The surface this binder covers is a stretch of strands with loops and the start of a helix along its edges, and it mixes hydrophobic side chains with polar ones. It belongs to a Nudix hydrolase domain-containing protein from Mammaliicoccus. The binder is a 72-residue miniprotein that lays its first and third helices against it.

Target sequence: MDLSIKSGEGMLNIRVGAIIKDKYGYCFHYDKKRDYYALIGGRVKYYESSDSAIKREIKEELGIQCDDIHFLSTIQNFFEYESTSYHEILFIYDVTIEESLNDLNSPHNQKIDYVSVKLSDIPEINLLPEKAKEIILKKIDVQPLFINRGKSK

Starting binder sequence: SREEEILAMVQREYLRNIAAYMAYHGIESPEVEARLAELQAAVDSGESGKSLPSFYEFLEEVFELYPLIARQ

The predicted pose of the binder on its target:
């Protein structure tokens, strides 16, 4: 069961996201319909720690079992979607994989949904949350807490 | 109450992850460590996660740690 709580003002969501580096660049889910990139991850389940959640999400989405993960940061992300206000607590992990995502050919993930983007191309993509883009581009000054205020859809 | 359990789980994850961040970066701050212990005690007693208002008070207190950590 995913962790979500209705607030009188909207929804409180608990999620994990991974900044995943392969040998070519950084790995994301690409949403073709809405033309944006997102961290690979998902909602934390009931009775699940955030590190367990990120391992599970990576295995479910990429078919990769990873143990080399490190907590990197927490983002409080405030946005509106379809007239609902969201407060999202996002635990972010730093992950390195030996696989090359763009070379993987998996019949289960359709390959066009998951891509590795070169560091030099990161400035040009629409990556959500925007704070994740700043973390990737400025990395050395990562702090344990950020507040990110996104735009409504 | 499942909502209270969820809020407590999130609070514990916040505290654990801040401690992990400090350990990974070699940050030692008795002031921050004392504050984390105080927050941990409030979470363990159940006072800090009873309701959304108390949970938001917890988040504000956690956010106040940032300037202390950044001085390292």
């Amino acid at each position: 069961m995913d962790l979500s709580i209705k607030s009188g003002e909207g929804m409180l969501n608990i999620r994990v996201g991974a900044i995943i580096k392969d040998k070519y660049g950084y790995c994301f889910h690409y949403d073709k319909k809405r033309d944006y990139y997102a961290l690979i991850g998902g909602r934390v389940k009931y009775y699940e720690s955030s590190d367990s959640a990120i391992k599970r999400e990576i295995k479910e989405e990429l078919g990769i079992q990873c143990d080399d993960i490190h907590f990197l940061s927490t983002i409080q992300n405030f946005f509106e979607y379809e007239s609902t206000s969201y407060h999202e607590i996002l635990f972010i992990y730093d992950v390195t994989i030996e696989e090359s995502l763009n070379d993987l050919n998996s019949p289960h993930n359709q390959k066009i949904d998951y891509v590795s983007v070169k560091l030099s191309d990161i400035p040009e993509i629409n990556l959500l949350p925007e704070k994740a883009k700043e973390i990737i581009l400025k990395k050395i000054d990562v702090q344990p807490l950020f507040i990110n205020r996104g735009k409504s859809k | 109450s499942r909502e209270e359990e969820i809020l407590a789980m999130v609070q514990r994850e916040y505290l654990r992850n801040i401690a992990a961040y400090m350990a990974y970066h070699g940050i030692e701050s008795p002031e921050v460590e004392a504050r984390l212990a105080e927050l941990q005690a409030a979470v363990d007693s159940g006072e800090s996660g009873k309701s959304l208002p108390s949970f938001y008070e917890f988040l504000e207190e956690v956010f106040e740690l940032y300037p202390l950590i950044a001085r390292q």

All structures and binding effects here are predicted by a model, and experiments might tell a different story. Each variant carries mutations in the binder and is compared with the reference, meaning the best design so far, which begins as the starting sequence.

What happens when Asn17 to Tyr is combined with Tyr24 to Phe, both in helix 1? Predicted affinity falls sharply. In the reference, Asn17 rests against the target's Phe71, and Tyr24 only grazes the target's His70. The variant cannot be placed on the target with confidence, so its contacts are unknown. A tyrosine ring may be too bulky for position 17, but the hydroxyl removed at 24 could also matter.

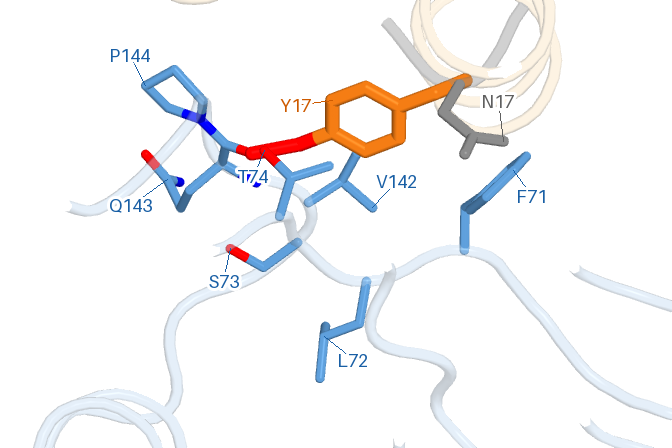
Asn17 to Tyr near the target's Phe71, Leu72 and Thr74, with the old side chain in gray, the new one in orange and target residues in blue. The close-ups each come from a single predicted structure, whose polar contacts are dashed; the text follows the consensus of the predictions, so the two can differ.

How does the binder respond to Tyr21 to Ile in helix 1 and Tyr56 to Ser in helix 3? The result is a large predicted loss. Tyr21 lies against the target's Phe71, Gln143 and Pro144 and hydrogen bonds to the backbone of Val142, while Tyr56 both touches and hydrogen bonds to the target's His87. No reliable binding arrangement emerges for the variant. Tyrosine offers a broad ring with a polar tip, and neither replacement can plausibly supply both.

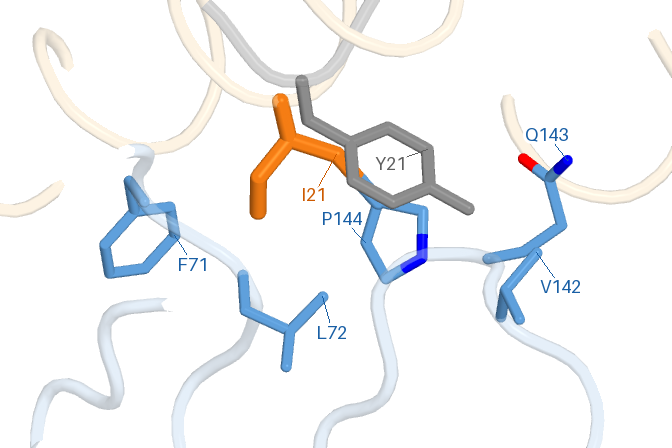
Tyr21 to Ile beside the target's Phe71, Val142, Gln143 and Pro144.

What about Asn17 to Phe together with Phe55 to Ser in helix 3? This pair is predicted to be harmful. The reference has Asn17 against the target's Phe71 and Phe55 against the target's Leu12 and Ile89, but the variant's placement is too uncertain to read. Serine probably leaves that hydrophobic patch poorly covered, and a ring at 17 may again be too large.

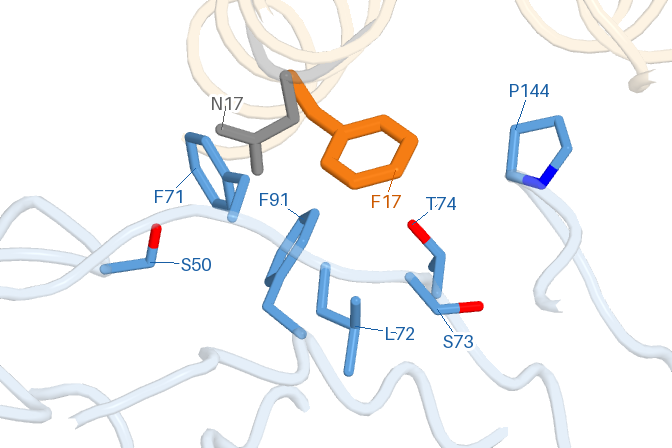
Asn17 to Phe among the target's Ser50, Phe71, Thr74 and Phe91.

Where does Asn17 to Leu lead when paired with Phe63 to Glu in helix 3? It brings a predicted gain, and this variant becomes the reference. Leu17 keeps the contact with the target's Phe71 and adds one with Phe91. Leucine is close to asparagine in size but nonpolar, which should suit a place between aromatic rings. Phe63 lay against the target's Leu145 and Ile147; Glu63 gives up Ile147, keeps Leu145 and hydrogen bonds to the target's Gln76. Either mutation, or both, could account for the improvement.

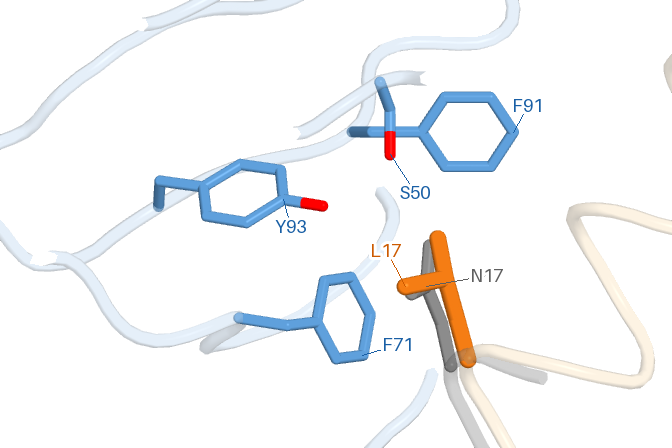
Asn17 to Leu with the target's Ser50, Phe71, Phe91 and Tyr93.

What follows from Tyr14 to Leu in helix 1 and Ala70 to Gly in the loop after helix 3? Predicted affinity rises, and both mutations are carried into the new reference. Tyr14 touched the target's Thr74, Ile89 and Phe91 and hydrogen bonded to Gln76, whereas Leu14 retains only Phe91. Ala70 brushed the target's Gln143, and Gly70 lightly meets Pro144 as well. These contacts do not explain the gain. Perhaps the smaller side chain lets the helix settle more comfortably, or glycine relaxes the binder's tail.

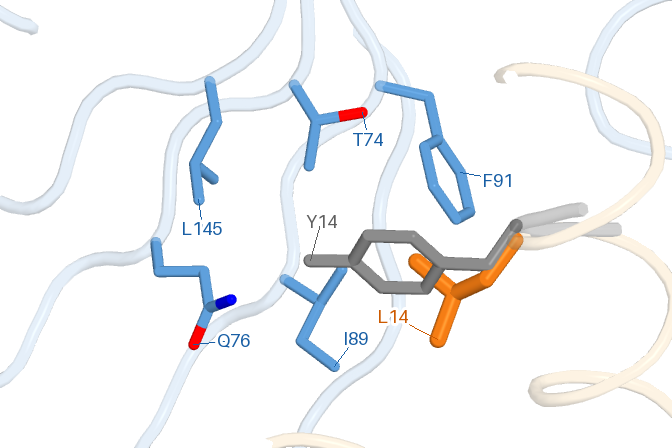
Tyr14 to Leu facing the target's Thr74, Gln76, Ile89 and Phe91.

What is the effect of Leu7 to Gly with Arg16 to Glu, both in helix 1? The predicted loss is large, so the reference stands. Leu7 sat against the target's Ile5, which glycine scarcely reaches. Arg16 formed a salt bridge with the target's Asp51, and Glu16 has no stable partner. The binder's Glu13 also ceases to lie close to Asp51. Reversing a charge beside an acidic residue is a likely cost, and so is putting flexible glycine into a helix.

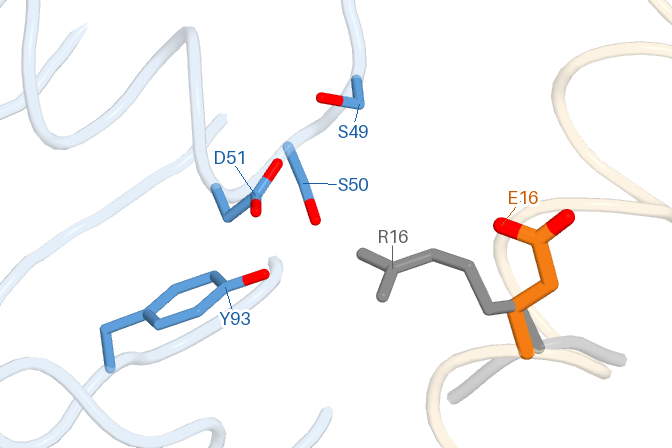
Arg16 to Glu near the target's Ser49, Ser50 and Asp51.

How do Met9 to Thr and Ile18 to Gly fare in the same helix? They are predicted to be very harmful. Met9 reaches the target's Tyr46 and Tyr47, while the shorter threonine makes only faint contact with the target's Leu3 and Glu48. Position 18 has no lasting target contact before or after, so any damage from glycine probably comes through the binder's own fold.

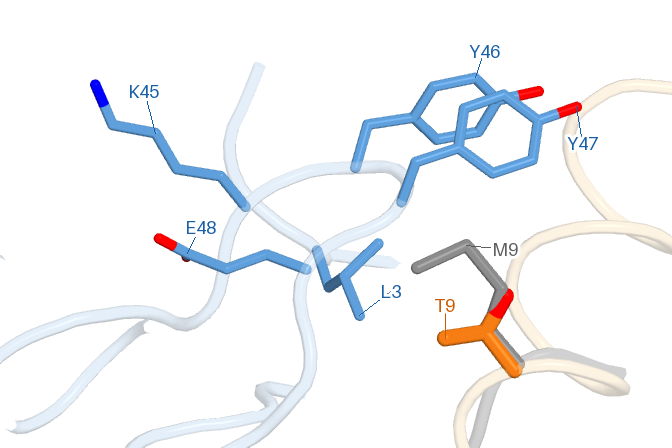
Met9 to Thr alongside the target's Leu3, Tyr46, Tyr47 and Glu48.

What comes of Ala20 to Gln in helix 1 with Glu61 to Gln in helix 3? The pair is predicted to be harmless, but brings no clear gain and is not kept. Ala20 does not engage the target, and Gln20 just skims the target's Phe71. Position 61 stays out of the interface either way. Both sites seem peripheral enough to tolerate glutamine.

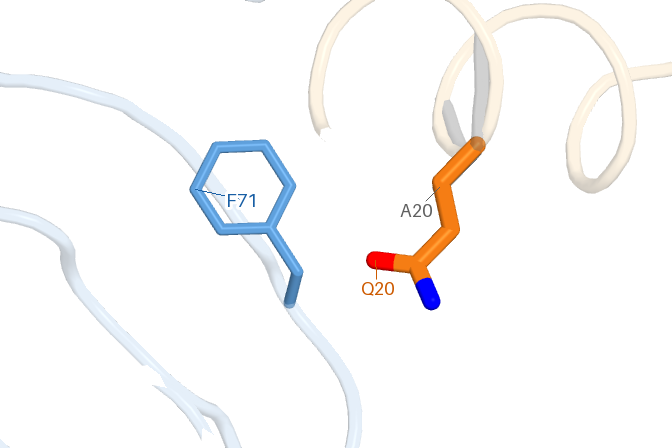
Ala20 to Gln next to the target's Phe71.

And if Ala20 to Gln is joined instead by Val32 to Ala in helix 2? Predicted affinity falls. Gln20 again skims the target's Phe71, and neither residue at 32 holds any contact with the target. Elsewhere, Glu5 loses its hydrogen bond to the target's Tyr47 and Glu63 loses the target's Gln76 and Leu145, although Glu3, Tyr21 and Phe55 pick up contacts. Since Gln20 was tolerated in the previous variant, suspicion rests on Ala32, which may change how the binder's helices fit together.

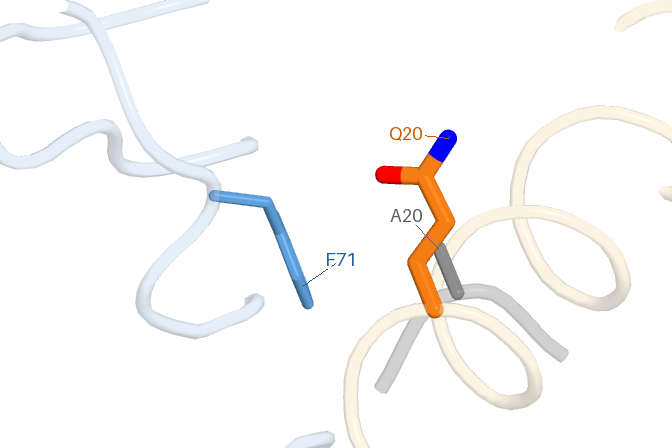
Ala20 to Gln, in the variant that also has Val32 to Ala, shown with the target's Phe71.

What do Leu52 to Ala and Phe55 to His do in helix 3? They produce a large predicted loss. Leu52 covered the target's Ile5 and Ser7, and alanine reaches neither. Phe55 leaned on the target's Leu12, whereas the more polar histidine only brushes Leu12, His87 and Ile89. Neighbouring Tyr56 also lets go of the target's His87, and Glu5 loses its bond to the target's Tyr47. Tyr21 gains contacts, but these apparently cannot offset the loosening of helix 3.

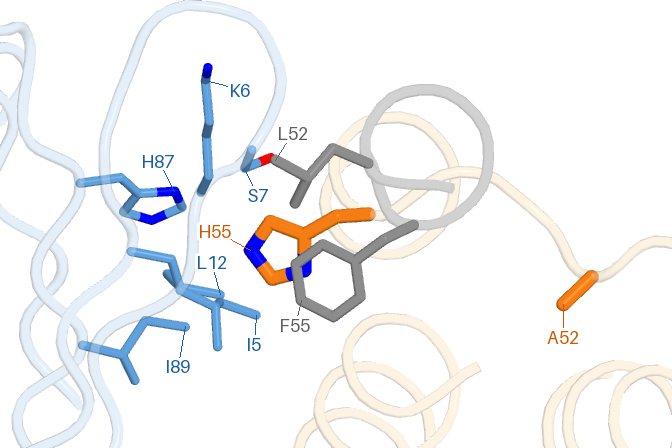
Leu52 to Ala and Phe55 to His across from the target's Ile5, Ser7, Leu12, His87 and Ile89.

What if Glu5 to Ala in helix 1 accompanies Leu17 to Asn, which restores the starting residue? The outcome is a predicted loss. Ala5 still touches the target's Tyr46 but cannot make the glutamate's hydrogen bonds to Tyr46 and Tyr47. Asn17 keeps the target's Phe71 and loses Phe91. This fits the idea that leucine is useful at 17, though the missing hydrogen bonds could explain the decline too.

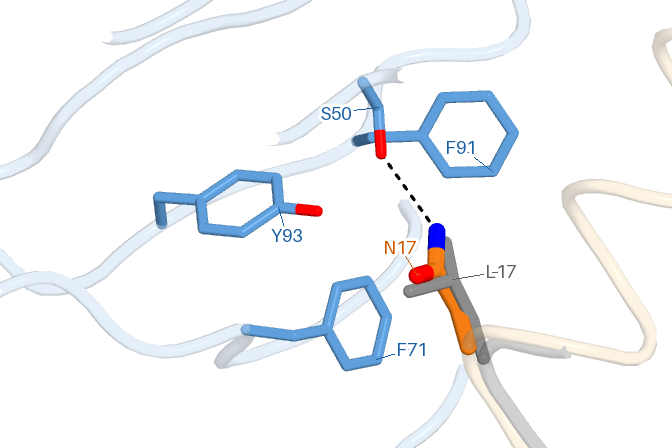
Leu17 to Asn with the target's Ser50, Phe71, Phe91 and Tyr93.

How does the design take Tyr24 to Trp and Phe55 to Tyr? Predicted affinity falls steeply. Trp24 meets the target's His70 just as tyrosine did, and Tyr55 stays against the target's Leu12, so the contacts offer no explanation. One possibility is that the added hydroxyl at 55 is unwelcome in hydrophobic surroundings. Another is that tryptophan is too bulky at 24.

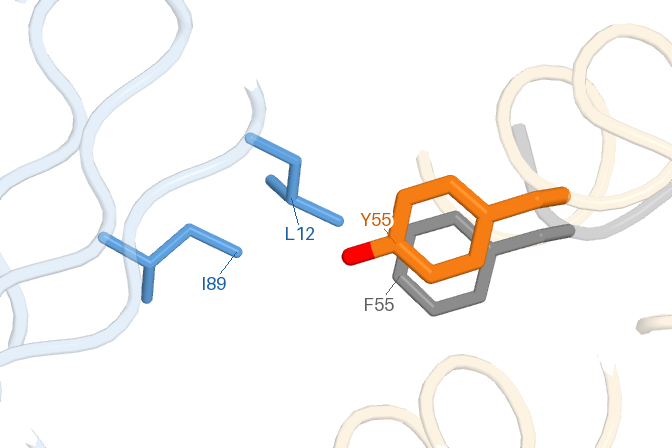
Phe55 to Tyr beside the target's Leu12 and Ile89.

What results from Ile6 to Arg in helix 1 and Leu52 to Lys in helix 3? The model predicts that the pair is harmful. Arg6 retains the isoleucine's contacts with the target's Leu3, Ile5 and Tyr46, presumably through the nonpolar part of its side chain. Lys52, however, abandons the target's Ile5 and Ser7. Both mutations bring positive charge to a largely hydrophobic area, so either may contribute, although the visible loss is at 52.

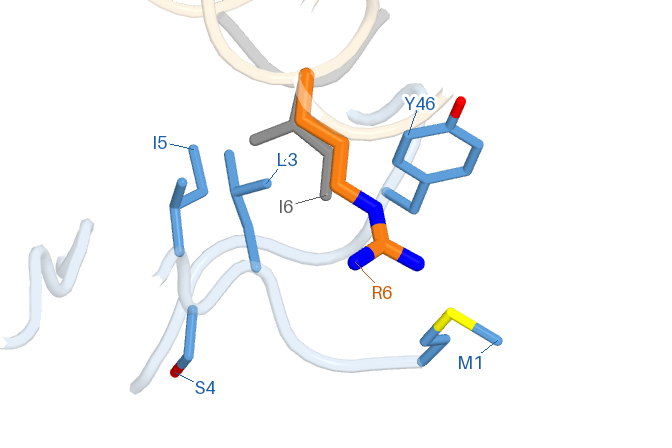
Ile6 to Arg among the target's Leu3, Ile5 and Tyr46.

What changes with Tyr56 to Lys and Tyr66 to Phe, both in helix 3? There is a predicted loss. Lys56 lacks the tyrosine's hydrogen bond to the target's His87 and only grazes that residue and Ser7. Phe66 preserves the contacts with the target's Pro144 and Leu145. Helix 1 adjusts as well: among other shifts, Leu14 trades the target's Phe91 for Thr74. The weakened hold on His87 is the more evident cause, but it is not tested alone.

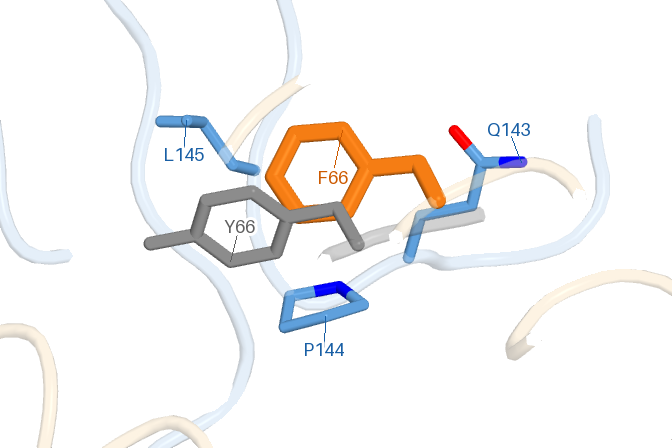
Tyr66 to Phe against the target's Gln143, Pro144 and Leu145.

What happens with Leu17 to Phe and, in the terminal loop, Arg71 to Tyr? Predicted affinity falls a long way. In the reference, Leu17 contacts the target's Phe71 and Phe91, and the binder's Arg71 just reaches the target's Gln143. The variant has no dependable placement on the target. Every variant with an aromatic ring at 17 has behaved this way, despite different accompanying mutations, which suggests that a ring does not fit there.

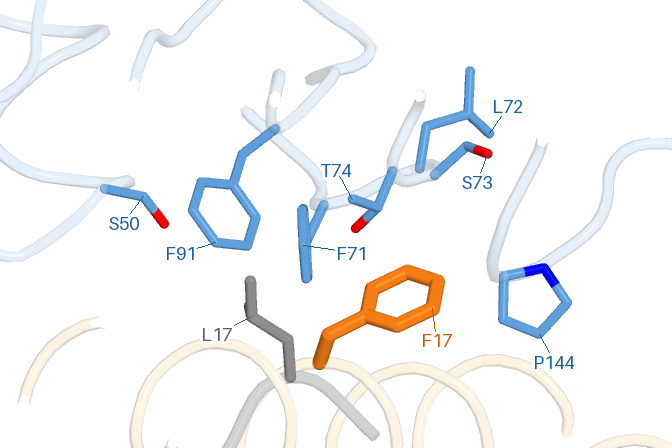
Leu17 to Phe near the target's Ser50, Phe71, Thr74 and Phe91.

How do Glu5 to Gln in helix 1 and Ile69 to Phe in helix 3 compare with the reference? Together they are predicted to be harmful. Gln5 still hydrogen bonds to the target's Tyr46, but loses the close packing against it and the bond to Tyr47. A neutral amide may hold these tyrosines less well than a carboxylate. Phe69 meets the target's Pro144 as isoleucine did, adding bulk without a new partner. Glu63 also slips off the target's Leu145, while Glu3 and Tyr21 gain contacts.

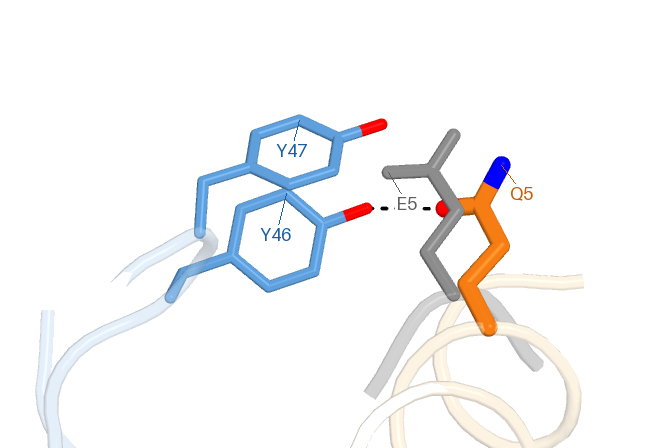
Glu5 to Gln with the target's Tyr46 and Tyr47.

What is the outcome of the neighbouring mutations Arg16 to Gln and Leu17 to Met? A large predicted loss follows. Met17 preserves contact with the target's Phe71 and Phe91, but Gln16 loses the salt bridge to the target's Asp51 and finds nothing in its place. Glu13 comes away from the target's Ser50 side chain and Asp51, and Glu5 loses its bond to the target's Tyr47. Both variants lacking Arg16 fare much worse, which points to the salt bridge, though neither isolates it.

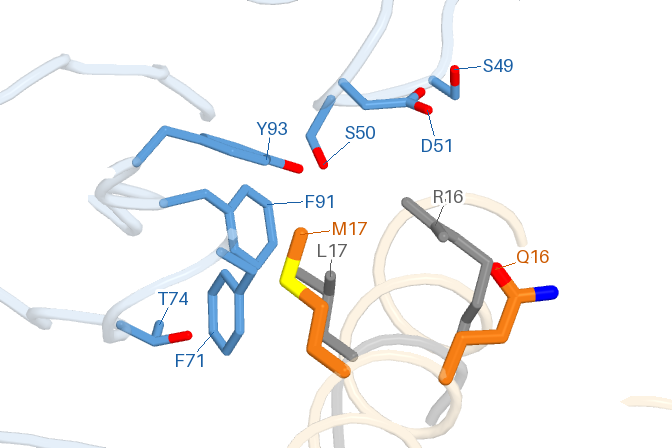
Arg16 to Gln and Leu17 to Met facing the target's Ser50, Asp51, Phe71 and Phe91.

The best design overall carries Tyr14 to Leu, Asn17 to Leu, Phe63 to Glu and Ala70 to Gly. It shows a large predicted gain over the start, and its interface is modelled with confidence.

Final binder sequence: SREEEILAMVQRELLRLIAAYMAYHGIESPEVEARLAELQAAVDSGESGKSLPSFYEFLEEVEELYPLIGRQ

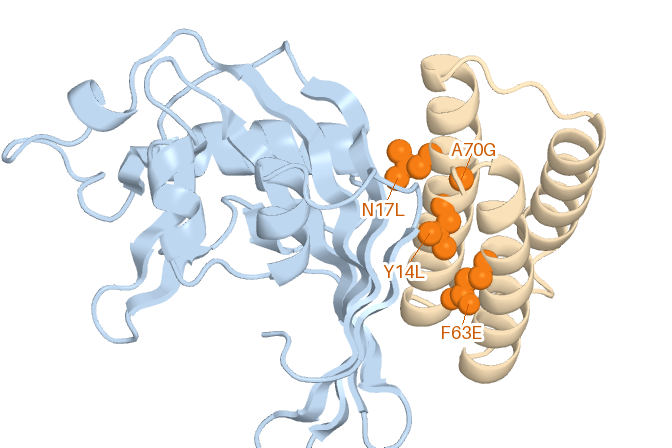
The whole final complex, with the target in pale blue, the binder in pale orange and the side chains that differ from the start as orange spheres.

For this target, the predictions favor medium-sized nonpolar side chains at the centre of helix 1, with Leu14 and Leu17 covering the target's Phe91 and Phe71. They also favor keeping Ile6, Leu7, Leu52 and Phe55 over the hydrophobic patch formed by the target's Leu3, Ile5 and Leu12, and Met9 against the target's Tyr46 and Tyr47. The binder's Tyr21, Tyr66 and Ile69 gather around the target's Pro144.

Around this packing, the preferred design has specific polar partners: Glu5 for the target's Tyr46 and Tyr47, Glu13 for Ser50, Arg16 for Asp51, Tyr56 for His87 and Glu63 for Gln76. Because mutations come in pairs, individual preferences remain inferences. The predictions argue against aromatic rings at 17, losing the positive charge at 16, small, charged or more polar residues at 52 and 55, glycine within helix 1, and trimming Val32 even though it lies outside the interface.